Mutational series of a nanobody against a bacterial four-helix bundle protein

Target, a bacterial four-helix bundle protein or one domain of it: MKEQKFRKLDVWNKAMDFVEEVYEVTNKFPPKEMYGLTSQLRRSAISIAMNIAEGSGSGSDAEFNRFLNISLRSSYEVMCGIELARRLEYCNESQVDNLLKKCDELSAMISGLKKKLKADS

Starting nanobody (VHH): QVQLVETGGGLVQPGGSLRLSCTASGFEMSFYAEYWVRQAPGKGLEWLSGINDIGDLPSYARSVKGRFTISRDNAKNTLYLQMNSLQPDDTAVYFCVKTQRDSSGDGITEYWGQGTQVTVSS

Modelled complex:
């Protein structure tokens, strides 16, 4: 089944939805984090979406797969930043659990797309 | 060296429309994904809408979905935001953000415009 275009759209939309959520949560962080944890979380979340977007326009599945690896690494950076936000008490447990669950879902979708690309190459 | 200039802001009545433009200059490489954020008085940044490098995958925040339309013209290096059905809560400074992959190949450089004021008031 040829799902590549649909999966690219779905993964990208989920990544951008996640960016929106990261902005909403980090708006509540202390102002001192504007150039610290807030900036790092926002930049890492955007990196997930941007590497999906750049890779989707590449000329080969191998190159797309490379960009998706970068997206995965960025998702792990976001998870680490969310855990730090919990320890610093910027987020409550419910916010952390929700963000981590969504980040895990996004990572699984990216991994699934990577497997599909290798199978079709 | 890279400069982004937003235009198209201004004063508009509730229910009105505005079209924002963001034109880039001073760059050597094409831009990656691009997006709009806004900041209302006394509030934090709100991500509004993004679009991929070739312009066929737009995305919208819930607060603006159905009212705002993002697009880009890569030949003119210009990002657009069409804003319809504007309400007082849309009053903010609107920033365009364009990104490039940094020289390491794994990082991202963000370029921000100066912002353009949109005021929705009766």
């Amino acid at each position: 089944m040829k799902e590549q275009k649909f999966r690219k759209l779905d993964v990208w939309n989920k990544a951008m939805d996640f960016v929106e959520e990261v902005y909403e949560v980090t708006n509540k962080f202390p102002p001192k984090e504007m150039y610290g944890l807030t900036s790092q979380l926002r930049r890492s979340a955007i990196s997930i979406a941007m590497n999906i977007a750049e890779g989707s326009g590449s000329g080969s599945d191998a190159e797309f797969n490379r960009f998706l690896n970068i997206s995965l690494r960025s998702s792990y950076e976001v998870m680490c930043g969310i855990e730090l936000a919990r320890r610093l008490e910027y987020c409550n447990e419910s916010q952390v659990d929700n963000l981590l669950k969504k980040c895990d879902e996004l990572s699984a979708m990216i991994s699934g797309l990577k497997k599909k690309l290798k199978a079709d190459s | 060296q890279v400069q982004l200039v937003e235009t198209g802001g201004g004063l508009v009545q509730p229910g009105g429309s505005l079209r924002l433009s963001c034109t880039a200059s001073g760059f050597e490489m094409s831009f990656y994904a691009e997006y709009w954020v806004r900041q209302a008085p006394g509030k934090g940044l709100e991500w509004l809408s993004g679009i991929n490098d070739i312009g066929d995958l737009p995305s919208y925040a819930r607060s603006v979905k159905g009212r705002f339309t993002i697009s880009r013209d890569n030949a003119k290096n210009t990002l657009y935001l069409q804003m319809n059905s504007l309400q007082p809560d849309d009053t903010a400074v609107y920033f365009c953000v364009k990104t490039q992959r940094d020289s390491s190949g794994d990082g991202i450089t963000e370029y921000w415009g100066q912002g353009t004021q949109v005021t929705v008031s009766s």

The site is a helical surface of the target. The binder's framework lies against target M16, V19, E20 and Y23, and its CDR2 meets target L9, W12 and M16. CDR1 and CDR3 converge on target M50 and between them reach target I46, N51, E54, F67 and R73. Numbering is sequential along each chain and follows no antibody scheme.

All structures and binding outcomes here are predicted, and none is measured. Each design is made from and compared with the working design, the most favorable sequence up to that point. Mutations always refer to the binder.

(1) L57->V shortens a CDR2 leucine that rests against target L9 and W12. The predicted effect is negative. The variant cannot be placed reliably on the target, so its contacts are unknown. Valine is still hydrophobic, but probably lacks the reach to cover both residues.

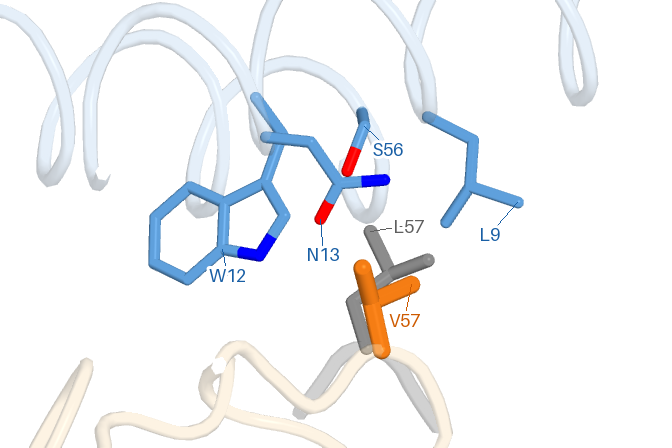
L57->V near target L9, W12, N13 and S56, with the old side chain gray, the new one orange and target residues blue. Each close-up shows one of several predicted models, with close polar atoms joined by dashes; the description keeps to bonds found in a majority of the models.

(2) D53->E + L57->V combines the same shortening beside target L9 and W12 with a longer acid at CDR2 position 53, where aspartate lies near the like-charged target E54. The pair has a negative predicted effect, and no dependable complex emerges. Glutamate would preserve the repulsion, while valine presumably gives up hydrophobic contact.

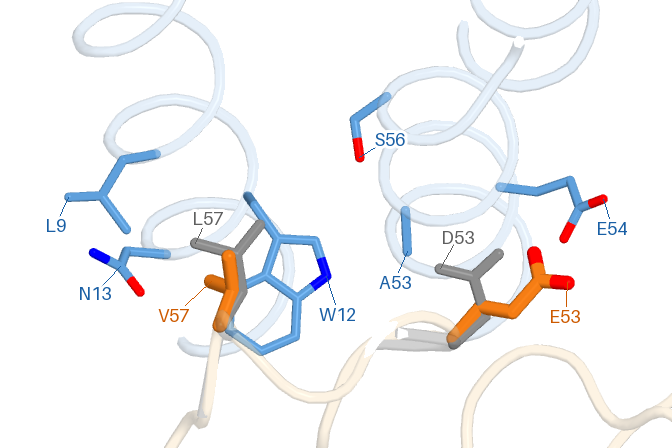
D53->E + L57->V overlaid on the working design's pose, with target L9, W12, N13, A53, E54 and S56.

(3) D53->Y + E110->L replaces two acids, one near target E54 and one in CDR3 that grazes target I46. Here the predicted effect is strongly negative, and the binding geometry is unresolved. Tyrosine may be too bulky for position 53, but its share cannot be separated from that of the leucine.

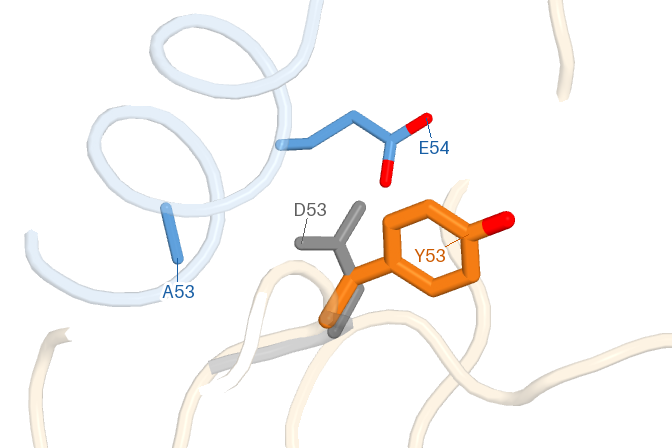
D53->Y superimposed on the working design's pose, beside target A53 and E54.

(4) D53->E + L57->E lengthens the acid near target E54 and puts another in place of the leucine covering target L9 and W12. The prediction is strongly negative, with no trustworthy placement. A carboxylate is costly to shield from water against nonpolar side chains, which may add to any penalty at position 53.

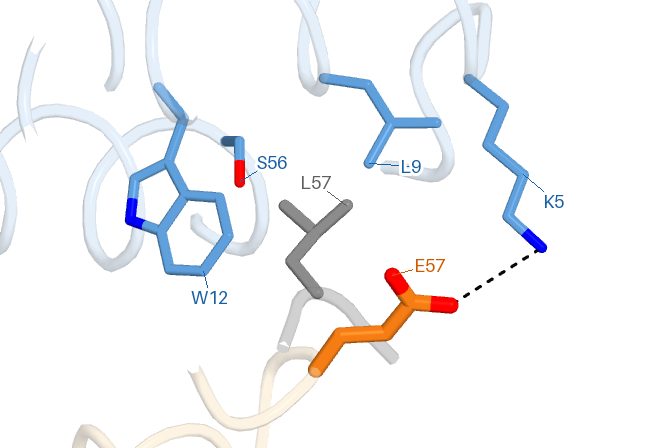
L57->E with target K5, L9, W12 and S56.

(5) G50->V adds a side chain to a CDR2 glycine in marginal contact with target W12 and M16. Its predicted effect is negative. The model settles on no clear arrangement, although a branched side chain could plausibly crowd this spot or strain the backbone.

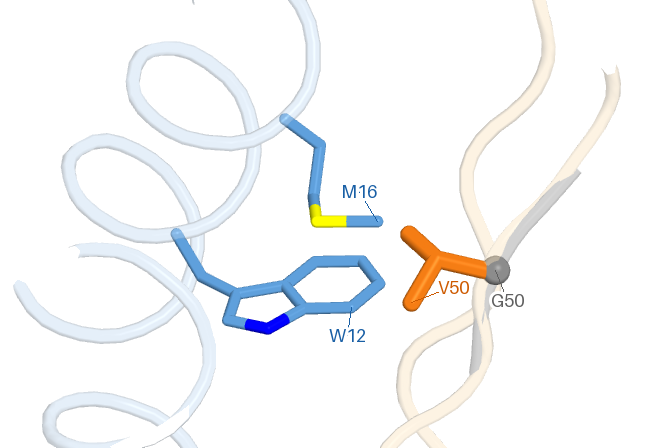
G50->V laid over the working design's pose, with target W12 and M16.

(6) D53->E, now alone, extends the acid beside target E54 by one methylene. The predicted effect is strongly negative, and the interface is undefined. The longer side chain may bring the like charges closer. Nothing in the contacts explains why design 2, which includes this mutation, suffers less.

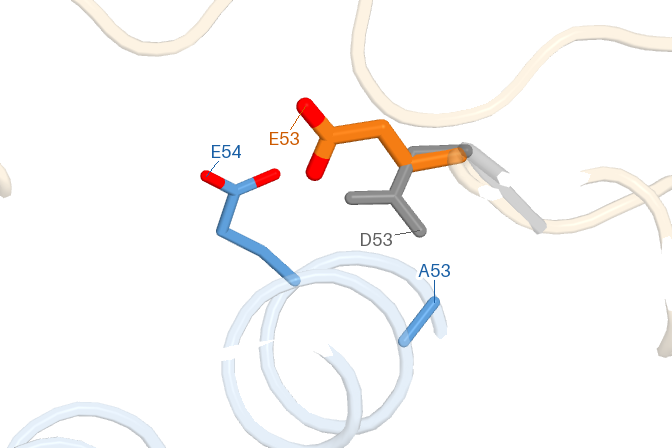
D53->E shown in the working design's pose, with target A53 and E54.

(7) S59->I + G105->R enlarges a CDR2 serine that sits against target W12 and M16 and a CDR3 glycine that brushes target I70. Together they give a negative prediction, without a reliable docking. Isoleucine may not fit the serine's space, or the loop may need the flexibility of glycine.

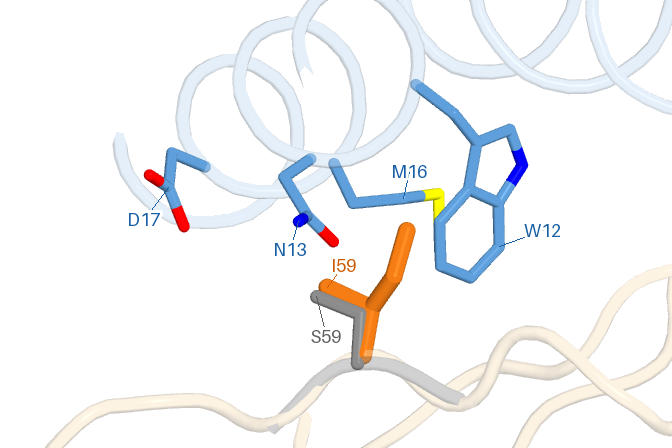
S59->I overlaid on the working design's pose, with target W12, N13, M16 and D17.

(8) Y32->D + L57->R introduces two charges. The CDR1 tyrosine lies against target M50 and E54 and hydrogen-bonds to target N51 and the M50 backbone, while the leucine covers target L9 and W12. The predicted effect is negative by a wide margin. No contacts can be assigned, but both mutations probably sacrifice packing, and the aspartate may also repel target E54.

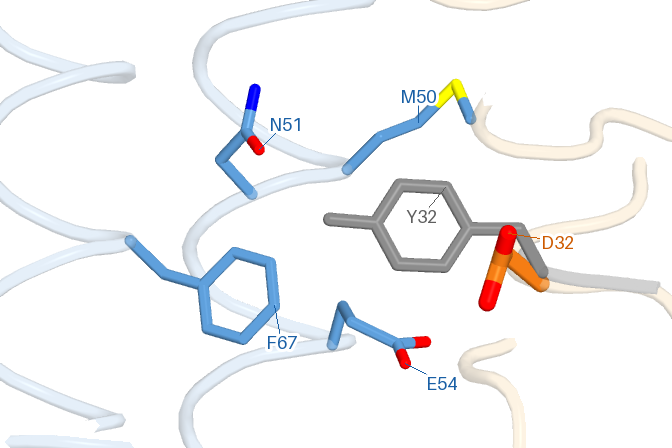
Y32->D superimposed on the working design's pose, with target M50, N51, E54 and F67.

(9) D53->Q + P58->T exchanges the acid near target E54 for an amide and replaces a CDR2 proline that skims target W12 and N13. The predicted effect is positive, and this becomes the working design. Binder Q53 only lightly meets target E54, and T58 keeps the proline's faint contacts. Relief of repulsion is a likely reason, since glutamine resembles the unfavorable glutamate in size but is neutral. The threonine may also contribute.

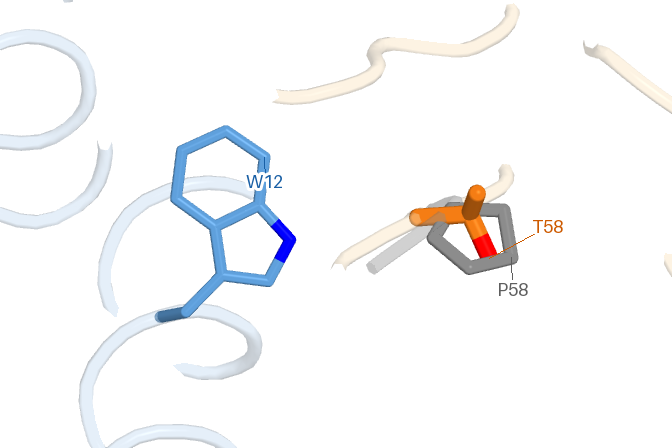
P58->T beside target W12.

(10) I51->L + L57->V alters two aliphatic CDR2 residues, the first at the edge of target W12 and the second against target L9 and W12. A strongly negative effect is predicted, and the binder's position is uncertain. Valine is already unfavorable in design 1, and the changed branching at position 51 may further disturb the loop.

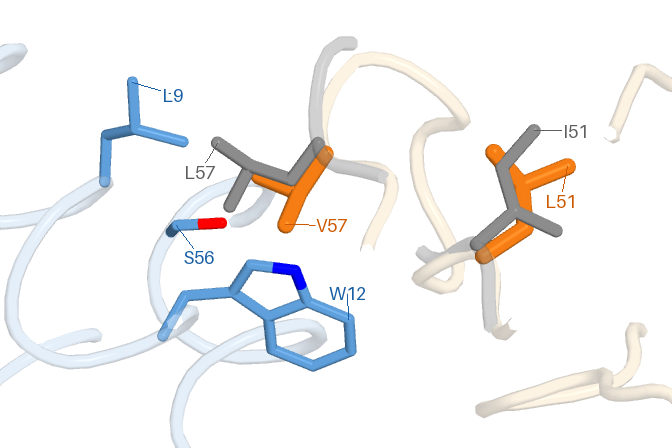
I51->L + L57->V laid over the working design's pose, with target L9, W12 and S56.

(11) Y32->R + R101->L replaces the tyrosine over target M50 and E54 and a CDR3 arginine that hydrogen-bonds to target N51 and leans on F67. The predicted effect is negative. Binder R32 forms a salt bridge with target E54 but leaves M50, and L101 retains target F67 without the hydrogen bond. Binder T99 and I108 also lose target M50, and W47 loses target E20. The new ion pair apparently cannot offset these losses.

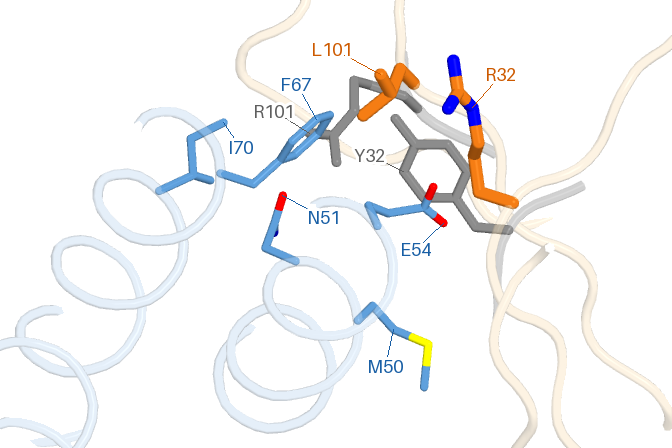
Y32->R + R101->L with target M50, N51, E54, F67 and I70.

(12) L57->V + D106->K trims the leucine on target L9 and W12 and reverses the charge of a CDR3 aspartate that forms a salt bridge with target R73. The prediction comes out negative, with no well-defined complex. Lysine could repel that arginine, but the valine alone might account for the result.

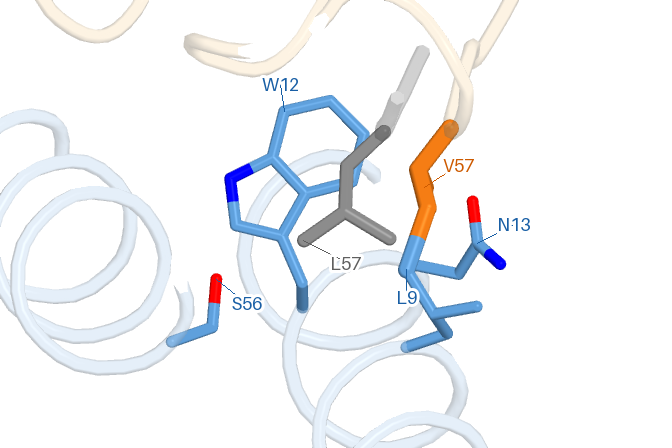
L57->V among target L9, W12, N13 and S56.

(13) G105->A + I108->A adds a methyl group to the glycine near target I70 and truncates a CDR3 isoleucine lying on target S47 and M50. The predicted effect is large and negative, and the variant has no convincing placement. Reduced cover of target M50, a stiffer loop, or both could be responsible.

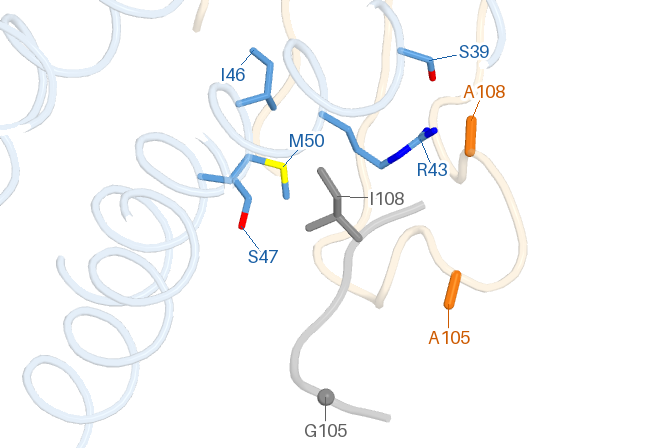
G105->A + I108->A overlaid on the working design's pose, with target S39, R43, I46, S47 and M50.

(14) Y35->L + I51->D removes a CDR1 ring that contacts target I46 and charges a position bordering target W12. This combination is strongly negative in the prediction, and its contacts cannot be read. Residue 51 usually points into a nanobody's fold, where aspartate could be disruptive, and leucine may substitute poorly for the ring.

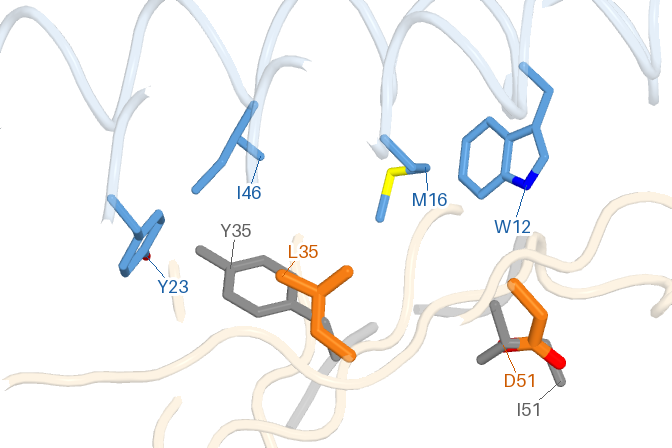
Y35->L + I51->D with target W12, M16, Y23 and I46.

(15) I54->D + T99->V changes a CDR2 isoleucine with no consistent target contact and a CDR3 threonine that touches target M50. The pair has a positive predicted effect, and both mutations enter the working design. Binder V99 stays on target M50, and D54 still lacks a steady partner. Binder R101 gains a salt bridge with target E54, N52 shifts from target A53 to W12, and S59 loses target W12. A methyl in place of a hydroxyl probably suits the methionine, although D54 could act indirectly.

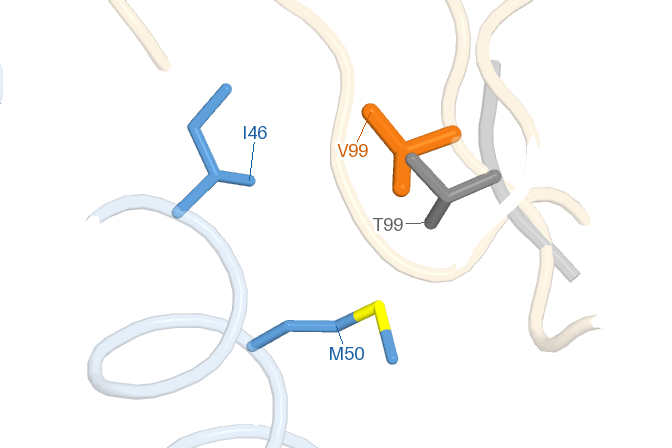
T99->V with target I46 and M50.

(16) A33->L enlarges a CDR1 alanine that touches target M50 in the starting complex but has no stable contact in the working design. The predicted effect is strongly positive, and the mutation is carried forward. Leucine reaches target W12, M16, A49 and M50, while binder V99 gains target I46 and N52 releases target W12. The larger side chain appears to fill a hydrophobic hollow between the helices.

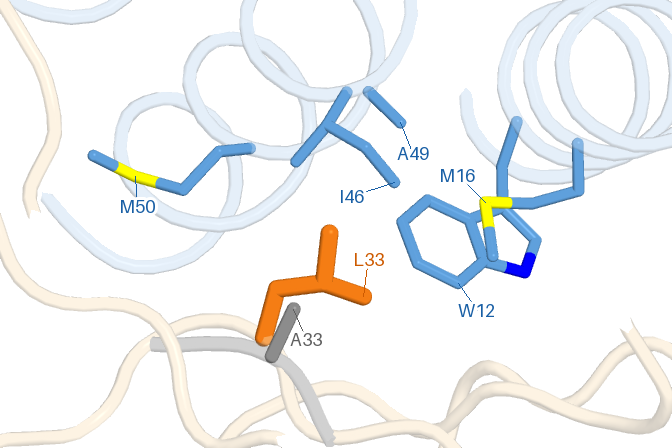
A33->L with target W12, M16, I46, A49 and M50.

(17) E110->W puts a large aromatic group where glutamate makes only glancing contact with target I46. The effect is predicted to be negative. Tryptophan lies against target R42 and R43, but binder Y32 loses target M50. Contact at the rim may come at the expense of central packing, and an acid may better suit the nearby arginines.

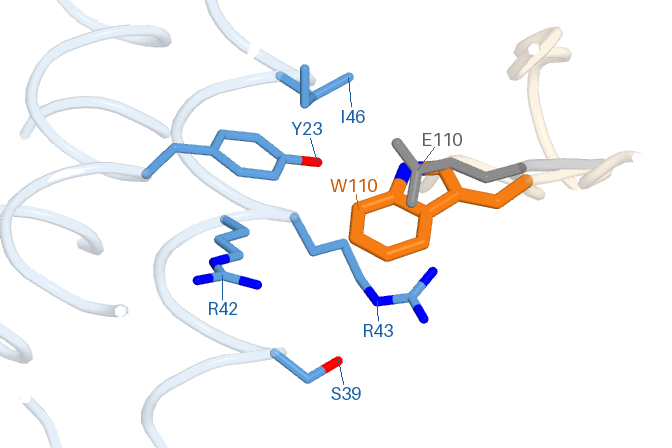
E110->W with target Y23, S39, R42, R43 and I46.

(18) Y32->L + I108->A shrinks the tyrosine on target M50 and E54 and the isoleucine that now spans target R43, I46, S47 and M50. The predicted effect is negative. Binder L32 keeps both partners, whereas A108 retains only target M50, and binder R101 loses that methionine. The contacts point to the truncation at position 108, though neither mutation is tested alone.

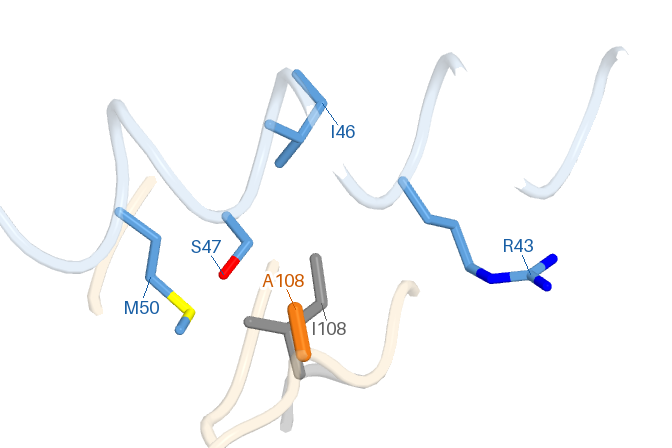
I108->A with target R43, I46, S47 and M50.

The best of the series is design 16, which carries A33->L + D53->Q + I54->D + P58->T + T99->V. Relative to the start, the predicted effect is strongly positive, and the interface is modelled with confidence.

Final sequence: QVQLVETGGGLVQPGGSLRLSCTASGFEMSFYLEYWVRQAPGKGLEWLSGINQDGDLTSYARSVKGRFTISRDNAKNTLYLQMNSLQPDDTAVYFCVKVQRDSSGDGITEYWGQGTQVTVSS

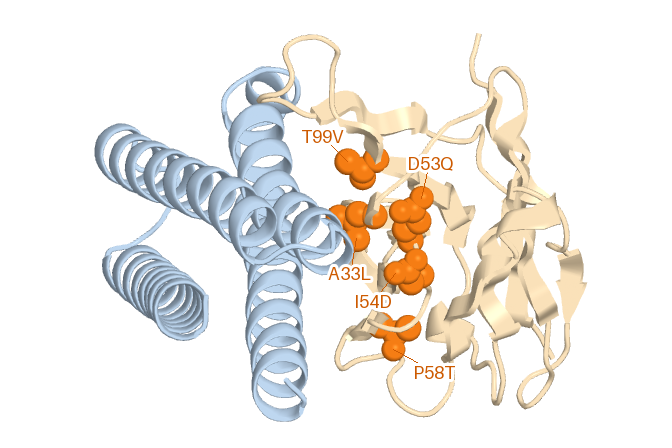
The whole final complex, with the target pale blue, the binder pale orange and side chains that differ from the start as orange spheres.

Against this target, the predictions favor close hydrophobic cover of M50 and the neighboring W12, M16, I46 and A49. Leucine at binder position 33 has the clearest support, as the only gain traced to a single mutation. Binder Y32, V99, R101 and I108 complete the enclosure of target M50, and L57 supplies the aliphatic reach for target L9 and W12. Binder V37, L45 and W47, none of them varied, gather around target Y23, to which Y35 forms a hydrogen bond.

Around this core, the predictions favor complementary or neutral side chains. Binder R101 pairs with target N51 and E54, binder R62 pairs with target E20, and position 53 fares best as glutamine, tested only alongside T58. They disfavor glutamate at binder position 53, valine at 50 or 57, and tryptophan at 110. On the weaker evidence of paired mutations, they also argue against a charge at 32 or 57 and truncation at 108.